Mutations in an antibody Fv directed at a phage tail assembly chaperone

The target was a phage tail assembly chaperone from Veillonellaceae, or possibly one domain of it. Its site was a largely helical surface of hydrophobic and acidic side chains, bordered by a strand and loops. All structures and effects on binding were computed rather than measured, and may be mistaken.

Target sequence: MEQSLSGFMREDFLKKEVVTYIASKKFKDEQGEPISWEIQVLSNKEVQKIIDRNTKLSPMNGAVKQYKKELNSERVYLEMALKAIIYPNLNDEQLQRFYGTIGAEDTLKAMLNPGELTDLMLAVQEACGYNVGMKEEIKHVKNC

Starting Fv: VH: EVKLQESGPSLVKPSQTLSLTCSVTGDSRRIFVWSWIRQFPGNRLEYMGFVSILGDTLYNPSLKSRISITRDTSKNQYYLDLNSVTTEDTAVYYCANQRPTYWGQGTTVTVSS VL: DIELTQSPATLSVTPGNSVSISCRASQSLKLLFGFHLLFWYQQKSHESPRLLIKYATILLSGIPSRFSGSGSGTDFTLSINSVETEDLAVYFCQQGLEFPRTFGGGTKLEIK

Co-folded model of the target and the binder:
């Protein structure tokens, strides 16, 4: 008996989900309400690329041709946030000029205080379905 | 402003299933995870598990396979089912968000014959 | 599971004096920017817990400035300077680093 695959192949499954989030109450619209940021849910492929470029292979002490993976988890969380934010457009030239920054990372750090930035970075993890503290990071620490 | 409100029976007999509802009203744009937490007599708190905005669940291993957390997003409601309860499941049950920042008022559930 | 040990279990204080409540984790809670995923809650009688401090040191909006958090790694402290009568409550720490989230056993603050 063949099982149909149609339940897995709705066209809307190809579309990235976008959620709204209030990153800081200091940014207000014309009605004085906090502005919602728009955050896209990243694909597994996008997340893996970010993890891969922030993972180094280091020789294991005393071991020939053996390597351990060292993950820069802070960079992973930050890069995921930068990739996920679609509104405001952190690459917008006018926005960067206003904050006196170069690039999306500098602009994000100029717009948000450290607590707000941490909240946002964790919110992006949660929106993408991760529990806080990715298992691979914890496993890496334990294996070292 | 978001408000979380638990509802369900206050008395459940041993071996039955405890079923609770969390109703969410107000602005939930900062809530991506819906958690259940319980507080035993003597104040000890236990994080039971969650369901995410994407429908993923994760449960405390201490509850083994007795727990189920589900949702009805059209009603903005989130549900806890705890199977095969004993008197040790007597507690105040809270629904909460992800960290948790927002807590419901809690509902007291007593498991007794 | 990450265990959190609070001390003392009970604290009695005269209004106007200061207190400190300790929370020790079985492993480091450090994650981002040197922040620690350690949270402090206040629970008054017949109420749900209220978040006071996130990331070990960040006071939530609307919480009186007499509350503060400090510490790093595995050792954390909630401080209340010049305790007021409305501070009568049980105080909990909570870790957000690993699932399941876990809580300290609580510290009951009594006002003389």
């Amino acid at each position: 008996m063949e099982q149909s695959l149609s339940g897995f192949m709705r066209e809307d499954f190809l579309k990235k989900e976008v959620v709204t989030y209030i990153a800081s109450k200091k940014f207000k619209d014309e009605q004085g309400e906090p502005i919602s940021w728009e955050i896209q849910v990243l694909s597994n492929k996008e997340v893996q690329k970010i993890i891969d470029r922030n993972t180094k292979l280091s020789p294991m002490n005393g071991a020939v041709k053996q390597y351990k993976k060292e993950l820069n988890s802070e960079r992973v969380y930050l890069e995921m946030a930068l990739k996920a934010i679609i509104y405001p457009n952190l690459n917008d030239e006018q926005l960067q000029r206003f904050y006196g920054t170069i690039g999306a990372e500098d602009t994000l750090k100029a717009m948000l205080n450290p607590g707000e930035l941490t909240d946002l970075m964790l919110a992006v993890q949660e929106a993408c379905g991760y529990n806080v503290g990715m298992k691979e990071e914890i496993k890496h620490v334990k294996n070292c | 402003e978001v408000k979380l409100q638990e509802s369900g029976p206050s008395l459940v007999k041993p071996s039955q299933t405890l079923s609770l509802t969390c109703s969410v009203t107000g602005d939930s744009r900062r809530i991506f995870v819906w958690s259940w937490i319980r507080q035993f007599p003597g104040n000890r708190l236990e994080y039971m598990g969650f369901v995410s905005i994407l429908g993923d669940t994760l449960y405390n291993p201490s509850l083994k396979s007795r727990i189920s957390i589900t949702r009805d997003t059209s009603k903005n409601q989130y549900y806890l089912d705890l199977n095969s309860v004993t008197t040790e499941d007597t507690a105040v049950y809270y629904c909460a968000n992800q960290r948790p920042t927002y807590w419901g008022q809690g509902t007291t559930v007593t498991v007794s014959s | 599971d990450i265990e959190l040990t609070q001390s003392p279990a009970t604290l009695s204080v005269t209004p106007g004096n200061s207190v400190s409540i300790s929370c020790r984790a079985s492993q480091s809670l450090k994650l981002l920017f040197g922040f620690h995923l350690l949270f402090w809650y206040q629970q008054k009688s017949h109420e749900s817990p209220r978040l006071l401090i996130k990331y070990a040191t960040i006071l939530l909006s609307g919480i009186p400035s007499r509350f503060s958090g400090s510490g790093s790694g595995t050792d954390f402290t909630l401080s209340i300077n010049s305790v007021e009568t409305e501070d009568l409550a049980v105080y909990f720490c909570q870790q957000g680093l690993e699932f399941p989230r876990t809580f300290g056993g609580g510290t009951k603050l009594e006002i003389k």

Numbering is sequential along each chain. Antibody residues are marked heavy or light, and all others belong to the target. Initially, heavy Phe32 lay between strand and helix, and light CDR-L1 covered the patch around Thr118 and Met121. Heavy Arg99 and light Lys54 formed salt bridges with Glu126 and Asp119, respectively.

For heavy Phe32Leu/Ser52Asn with light Leu31Phe/Leu32Val, the predicted verdict was a greatly improved binder. Heavy Asn52 gained a hydrogen bond to the Glu126 backbone, and the larger light Phe31 reached Thr118 and Leu122 while retaining Tyr77. Heavy Leu32 and light Val32 each covered less than their predecessors. The added contacts may have outweighed those lost, although no mutation was tested alone. This variant became the running best.

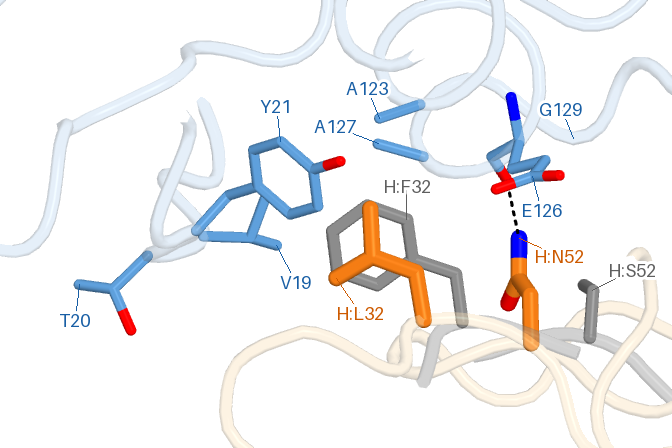
Heavy Phe32Leu/Ser52Asn near target Tyr21, Ala123 and Glu126, with old side chains gray, new ones orange and target residues blue. Throughout, dashed lines are the polar contacts of just the one model drawn; the description keeps to bonds found in a majority of the models.

With heavy Leu32Val and light Val32Gly/Leu37Val present, the hold on the target was expected to loosen. Light Gly32 gave up Thr118 and Met121, light Val37 only grazed Leu122, and heavy Val32 exchanged Tyr21 for Ala127. Shortening these side chains probably left hydrophobic surface less well covered, and the mutations were dropped.

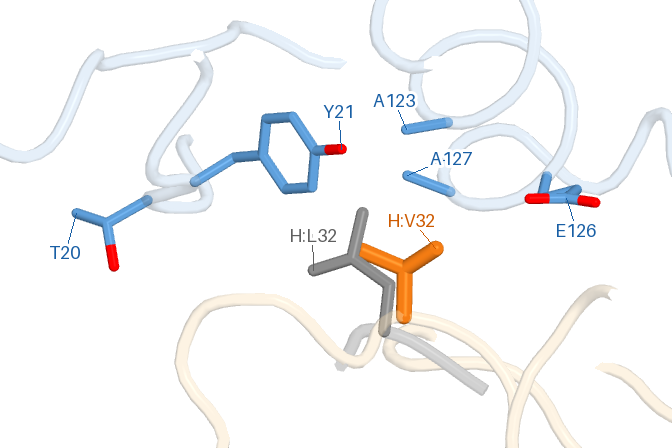
Heavy Leu32Val near target Tyr21, Ala123 and Ala127.

As modelled, heavy Leu32Val/Gln98Glu with light Phe35Ile was a loss for binding. Heavy Glu98 put a negative charge beside Glu126, where a neutral amide had rested. Light Ile35 lost the ring's contacts with Pro114 and Gly115 and scarcely reached Thr118, whereas heavy Val32 retained Tyr21 and Ala123. Repulsion and lost packing were both plausible causes, and the running best stood.

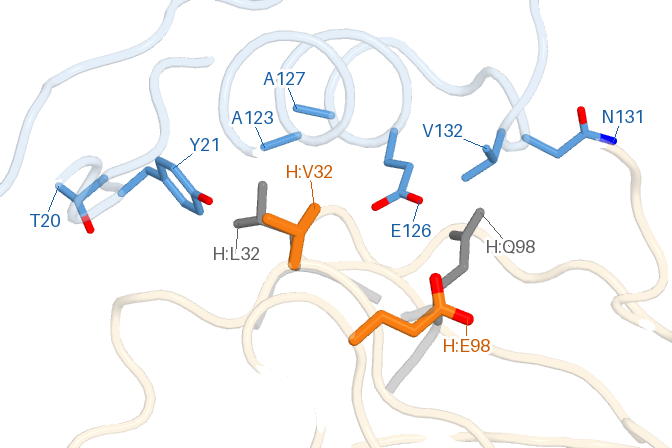
Heavy Leu32Val/Gln98Glu near target Tyr21, Ala123 and Glu126.

Heavy Arg30Ser/Leu32Ile/Gln98Asn made little difference to predicted binding. Heavy Ser30 lost the salt bridge to Asp119 but preserved the hydrogen bond to the Ile22 backbone, suggesting that a small polar residue could serve there. Heavy Ile32 traded Ala123 for Glu126 and Ala127, and heavy Asn98 withdrew from Glu126. None was carried forward.

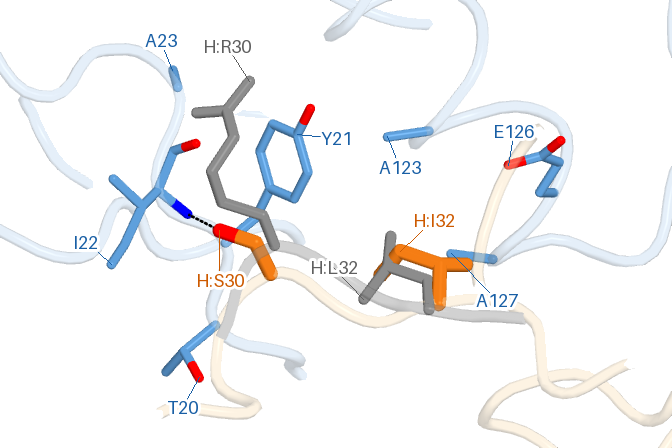
Heavy Arg30Ser/Leu32Ile near target Tyr21, Ile22 and Glu126.

Relative to the running best, heavy Asn52Thr/Leu54Arg/Gln98Asn was predicted to bind about the same. Heavy Arg54 formed a salt bridge with Glu17 and a hydrogen bond to the Ala127 backbone, and heavy Asn98 bonded to Glu126. Heavy Thr52, however, lost the bond to the Glu126 backbone. These changes may have offset one another, and the variant was not kept.

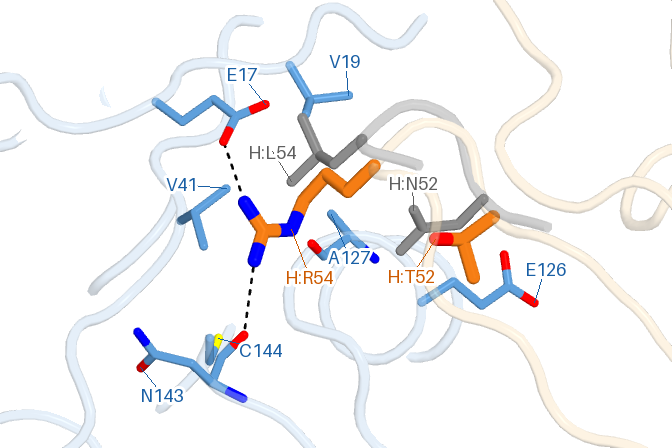
Heavy Asn52Thr/Leu54Arg near target Glu17, Val41, Glu126 and Ala127.

Heavy Arg30Tyr with light Leu29Trp/Ile58Pro looked, in prediction, like a far worse binder than the running best. Heavy Tyr30 lay against Ile22 and Lys25 without arginine's hydrogen bond or salt bridge. Since serine had been tolerated without the bridge, the hydrogen bond seemed the likelier loss to matter. Neither new light residue engaged the target steadily, though either could have disturbed its loop. The variant was discarded.

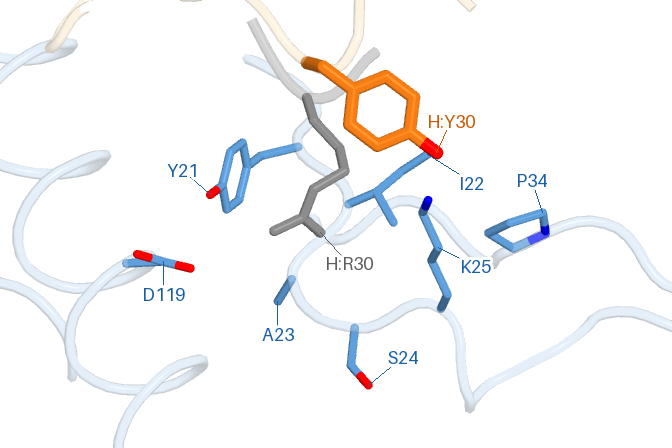
Heavy Arg30Tyr near target Ile22, Lys25 and Asp119.

For heavy Asn52His/Gln98Asn/Arg99Lys with light Val32His, the computed verdict was a severely impaired binder. The replaced heavy residues had all engaged Glu126, and light Val32 had rested on Glu74, Thr118 and Met121. The variant could not be placed reliably on the target, so contacts could not identify the cause. It was set aside.

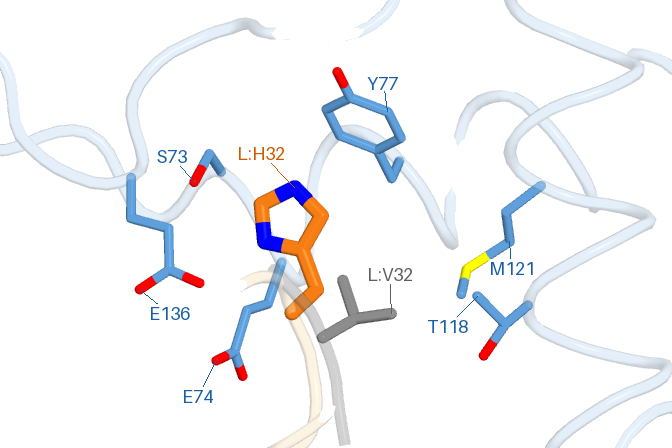
Light Val32His with target Glu74, Thr118 and Met121.

Given light Lys30Asp/Phe33Arg/Tyr55His, the antibody's grip was predicted to weaken sharply. Light Arg33 lost Met121 and brought a positive charge near Lys109, a plausible penalty. Light His55 kept the hydrogen bond to Asp119 but no longer reached Leu122. A new backbone hydrogen bond from light Asp30 to Lys135 apparently did not compensate, and the running best remained.

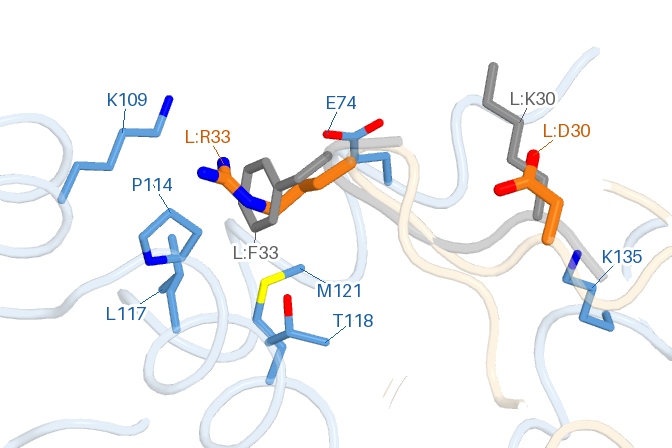
Light Lys30Asp/Phe33Arg near target Glu74, Lys109, Met121 and Lys135.

By computation, heavy Arg30Lys with light Phe33Leu/Tyr55Phe was roughly neutral for binding. Light Leu33 retained Leu117 and its backbone bond to Glu74 but lost Met121. Light Phe55 lacked the hydroxyl that had bonded to Asp119, and heavy Lys30 lost arginine's polar contacts while approaching the like-charged Lys25. The contacts did not explain this tolerance, which argued against the Ile22 hydrogen bond being essential. Nothing was retained.

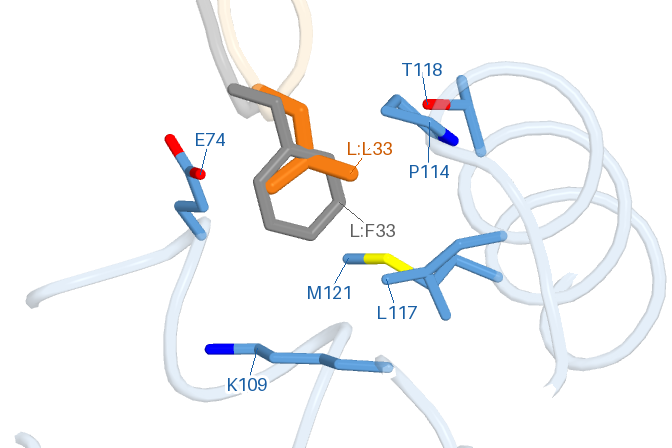
Light Phe33Leu near target Glu74, Leu117 and Met121.

Heavy Arg30Asn/Leu54Arg with light Lys30Tyr improved predicted binding. Light Tyr30 hydrogen-bonded to Glu74, where lysine had made no lasting contact. Heavy Asn30 surrendered the Asp119 salt bridge but kept the Ile22 backbone bond and added packing against Tyr21. Heavy Arg54 only brushed the target, so the other mutations seemed likelier contributors, though neither was isolated. All three passed into the new running best.

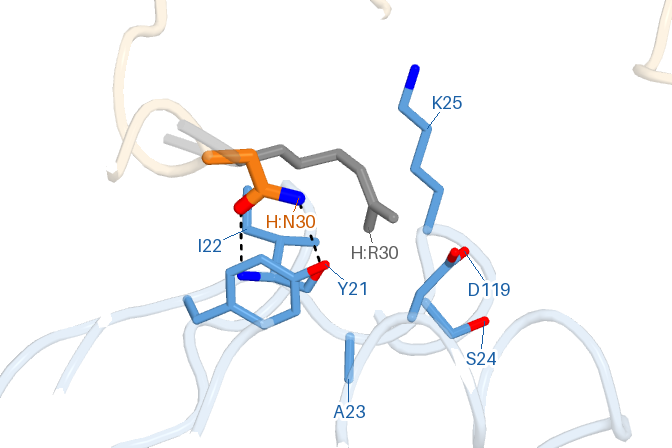
Heavy Arg30Asn near target Tyr21, Ile22 and Asp119.

Against this running best, heavy Asp27Arg/Arg29Lys with light Tyr55Ile was expected to bind worse. Light Ile55 retained Thr118 but lost Asp119 and Leu122, while heavy Lys29 kept its bond to Ser36 but lost Ile22 and Pro34. These losses probably outweighed new salt bridges from heavy Arg27 to Glu33 and heavy Arg99 to Asp119. The variant was dropped.

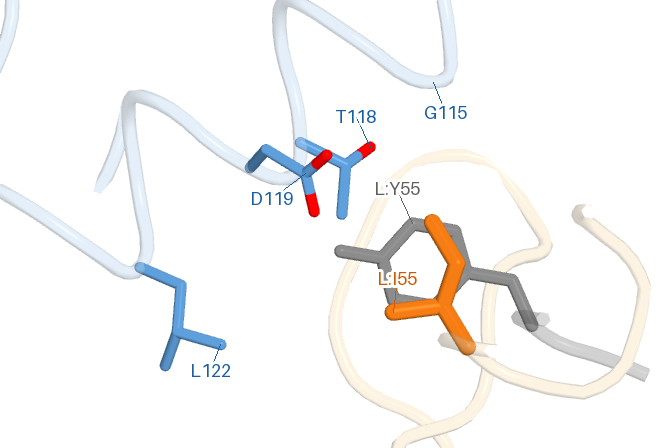
Light Tyr55Ile near target Thr118, Asp119 and Leu122.

The heavy Asp27Trp/Val33Phe/Gln98Leu variant appeared in the model to be a weaker binder than the running best. Heavy Phe33 lay against Glu126 as valine had, while heavy Trp27 and heavy Leu98 found no stable partner. Nearby, heavy Leu32 lost Tyr21. The mutations seemed to add hydrophobic bulk without a matching target surface, and were not adopted.

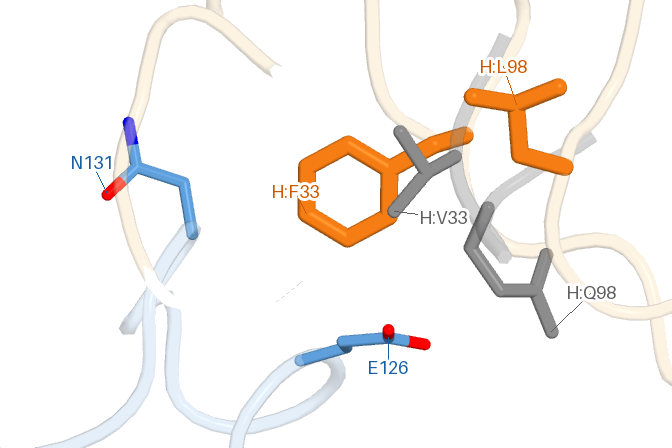
Heavy Val33Phe/Gln98Leu near target Glu126 and Asn131.

For heavy Asn30Ser/Gln98Asp/Arg99Val with light Lys54Gly, the prediction was a greatly impaired binder. No dependable complex emerged, leaving the new contacts unknown. The variant removed the basic partners of both Glu126 and Asp119 and added an acid at a position that had touched Glu126, so poor charge matching was a reasonable inference. The running best was unchanged.

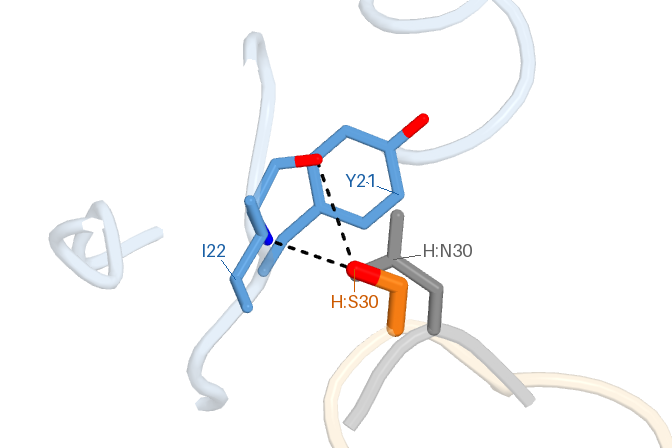
Heavy Asn30Ser with target Tyr21 and Ile22.

With heavy Val33Met/Gln98Gly and light Ile58Thr in place, binding was expected to hold about steady. Heavy Met33 maintained contact with Glu126, heavy Gly98 lost it, and light Thr58 gave up a marginal contact with Gly115. Hydrogen bonds from heavy Asn52 and heavy Arg99 to the target backbone appeared and may have compensated. The variant was not kept.

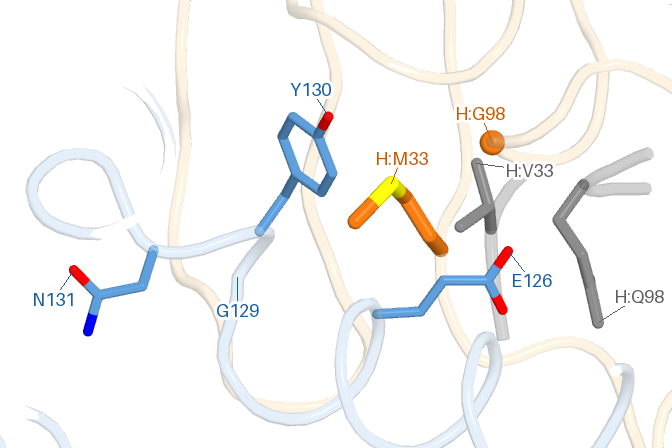
Heavy Val33Met/Gln98Gly near target Glu126 and Asn131.

As computed, heavy Leu32Phe/Val33Gly with light Tyr55Gln was of little consequence for binding. The restored heavy Phe32 added Val19 and Ala127, perhaps offsetting the Glu126 contact lost by heavy Gly33. Light Gln55 gave up aromatic packing but hydrogen-bonded to both Thr118 and Asp119, suggesting that a polar residue could also suit this position. The running best stood.

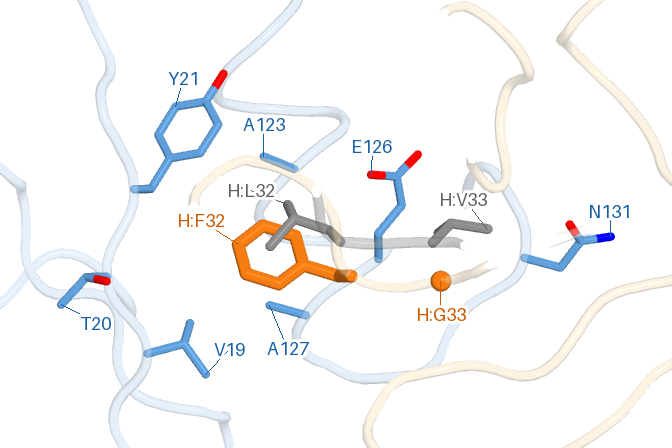
Heavy Leu32Phe/Val33Gly near target Val19, Tyr21, Glu126 and Ala127.

Heavy Ile53Phe/Arg99Lys with light Phe33Glu/Phe99Glu looked neither better nor worse than the running best in predicted binding. Heavy Phe53 added Val41, while heavy Lys99 lost the Glu126 salt bridge. Light Glu33 paired with Lys109 but also sat near the acidic Glu74, and light Glu99 remained peripheral. Gains and losses may have balanced, and the mutations were not adopted.

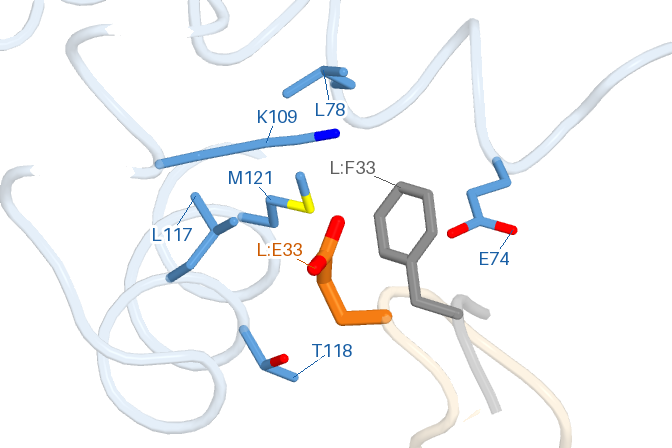
Light Phe33Glu near target Glu74, Lys109 and Leu117.

The best design overall carried heavy Arg30Asn/Phe32Leu/Ser52Asn/Leu54Arg and light Lys30Tyr/Leu31Phe/Leu32Val. It was predicted to bind far better than the starting Fv, with moderate confidence in the modelled interface.

Final Fv: VH: EVKLQESGPSLVKPSQTLSLTCSVTGDSRNILVWSWIRQFPGNRLEYMGFVNIRGDTLYNPSLKSRISITRDTSKNQYYLDLNSVTTEDTAVYYCANQRPTYWGQGTTVTVSS VL: DIELTQSPATLSVTPGNSVSISCRASQSLYFVFGFHLLFWYQQKSHESPRLLIKYATILLSGIPSRFSGSGSGTDFTLSINSVETEDLAVYFCQQGLEFPRTFGGGTKLEIK

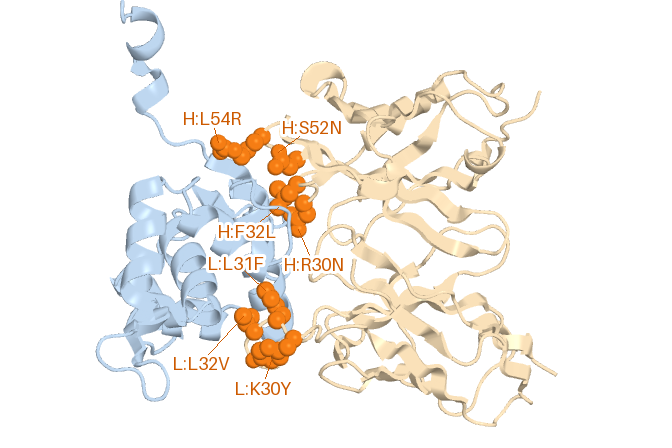
The final complex, with the target pale blue, the binder pale orange and side chains that differ from the start as orange spheres.

Because mutations always came in groups, preferences at single positions remained inferences. The predictions favored hydrophobic cover of the helical patch around Thr118, Met121 and Leu122, supplied by light Phe31, Val32, Phe33, Phe35 and Leu37, with light Tyr30 donating a hydrogen bond to Glu74. Beside Tyr21 and Ile22, they favored a compact polar residue at heavy 30, supported by heavy Arg29, and leucine, isoleucine or phenylalanine at heavy 32. The acidic Asp119 and Glu126 were matched by light Lys54 and heavy Arg99, although lysine at heavy 99 was tolerated in one of two variants. Light 55 suited tyrosine, with phenylalanine and glutamine also tolerated, each still touching Asp119. The predictions disfavored combinations that trimmed the light CDR-L1 hydrophobic residues further, placed an acid at heavy 98 or arginine at light 33, introduced aromatic bulk at heavy 30 or heavy 33, or removed both basic partners of the acidic helix.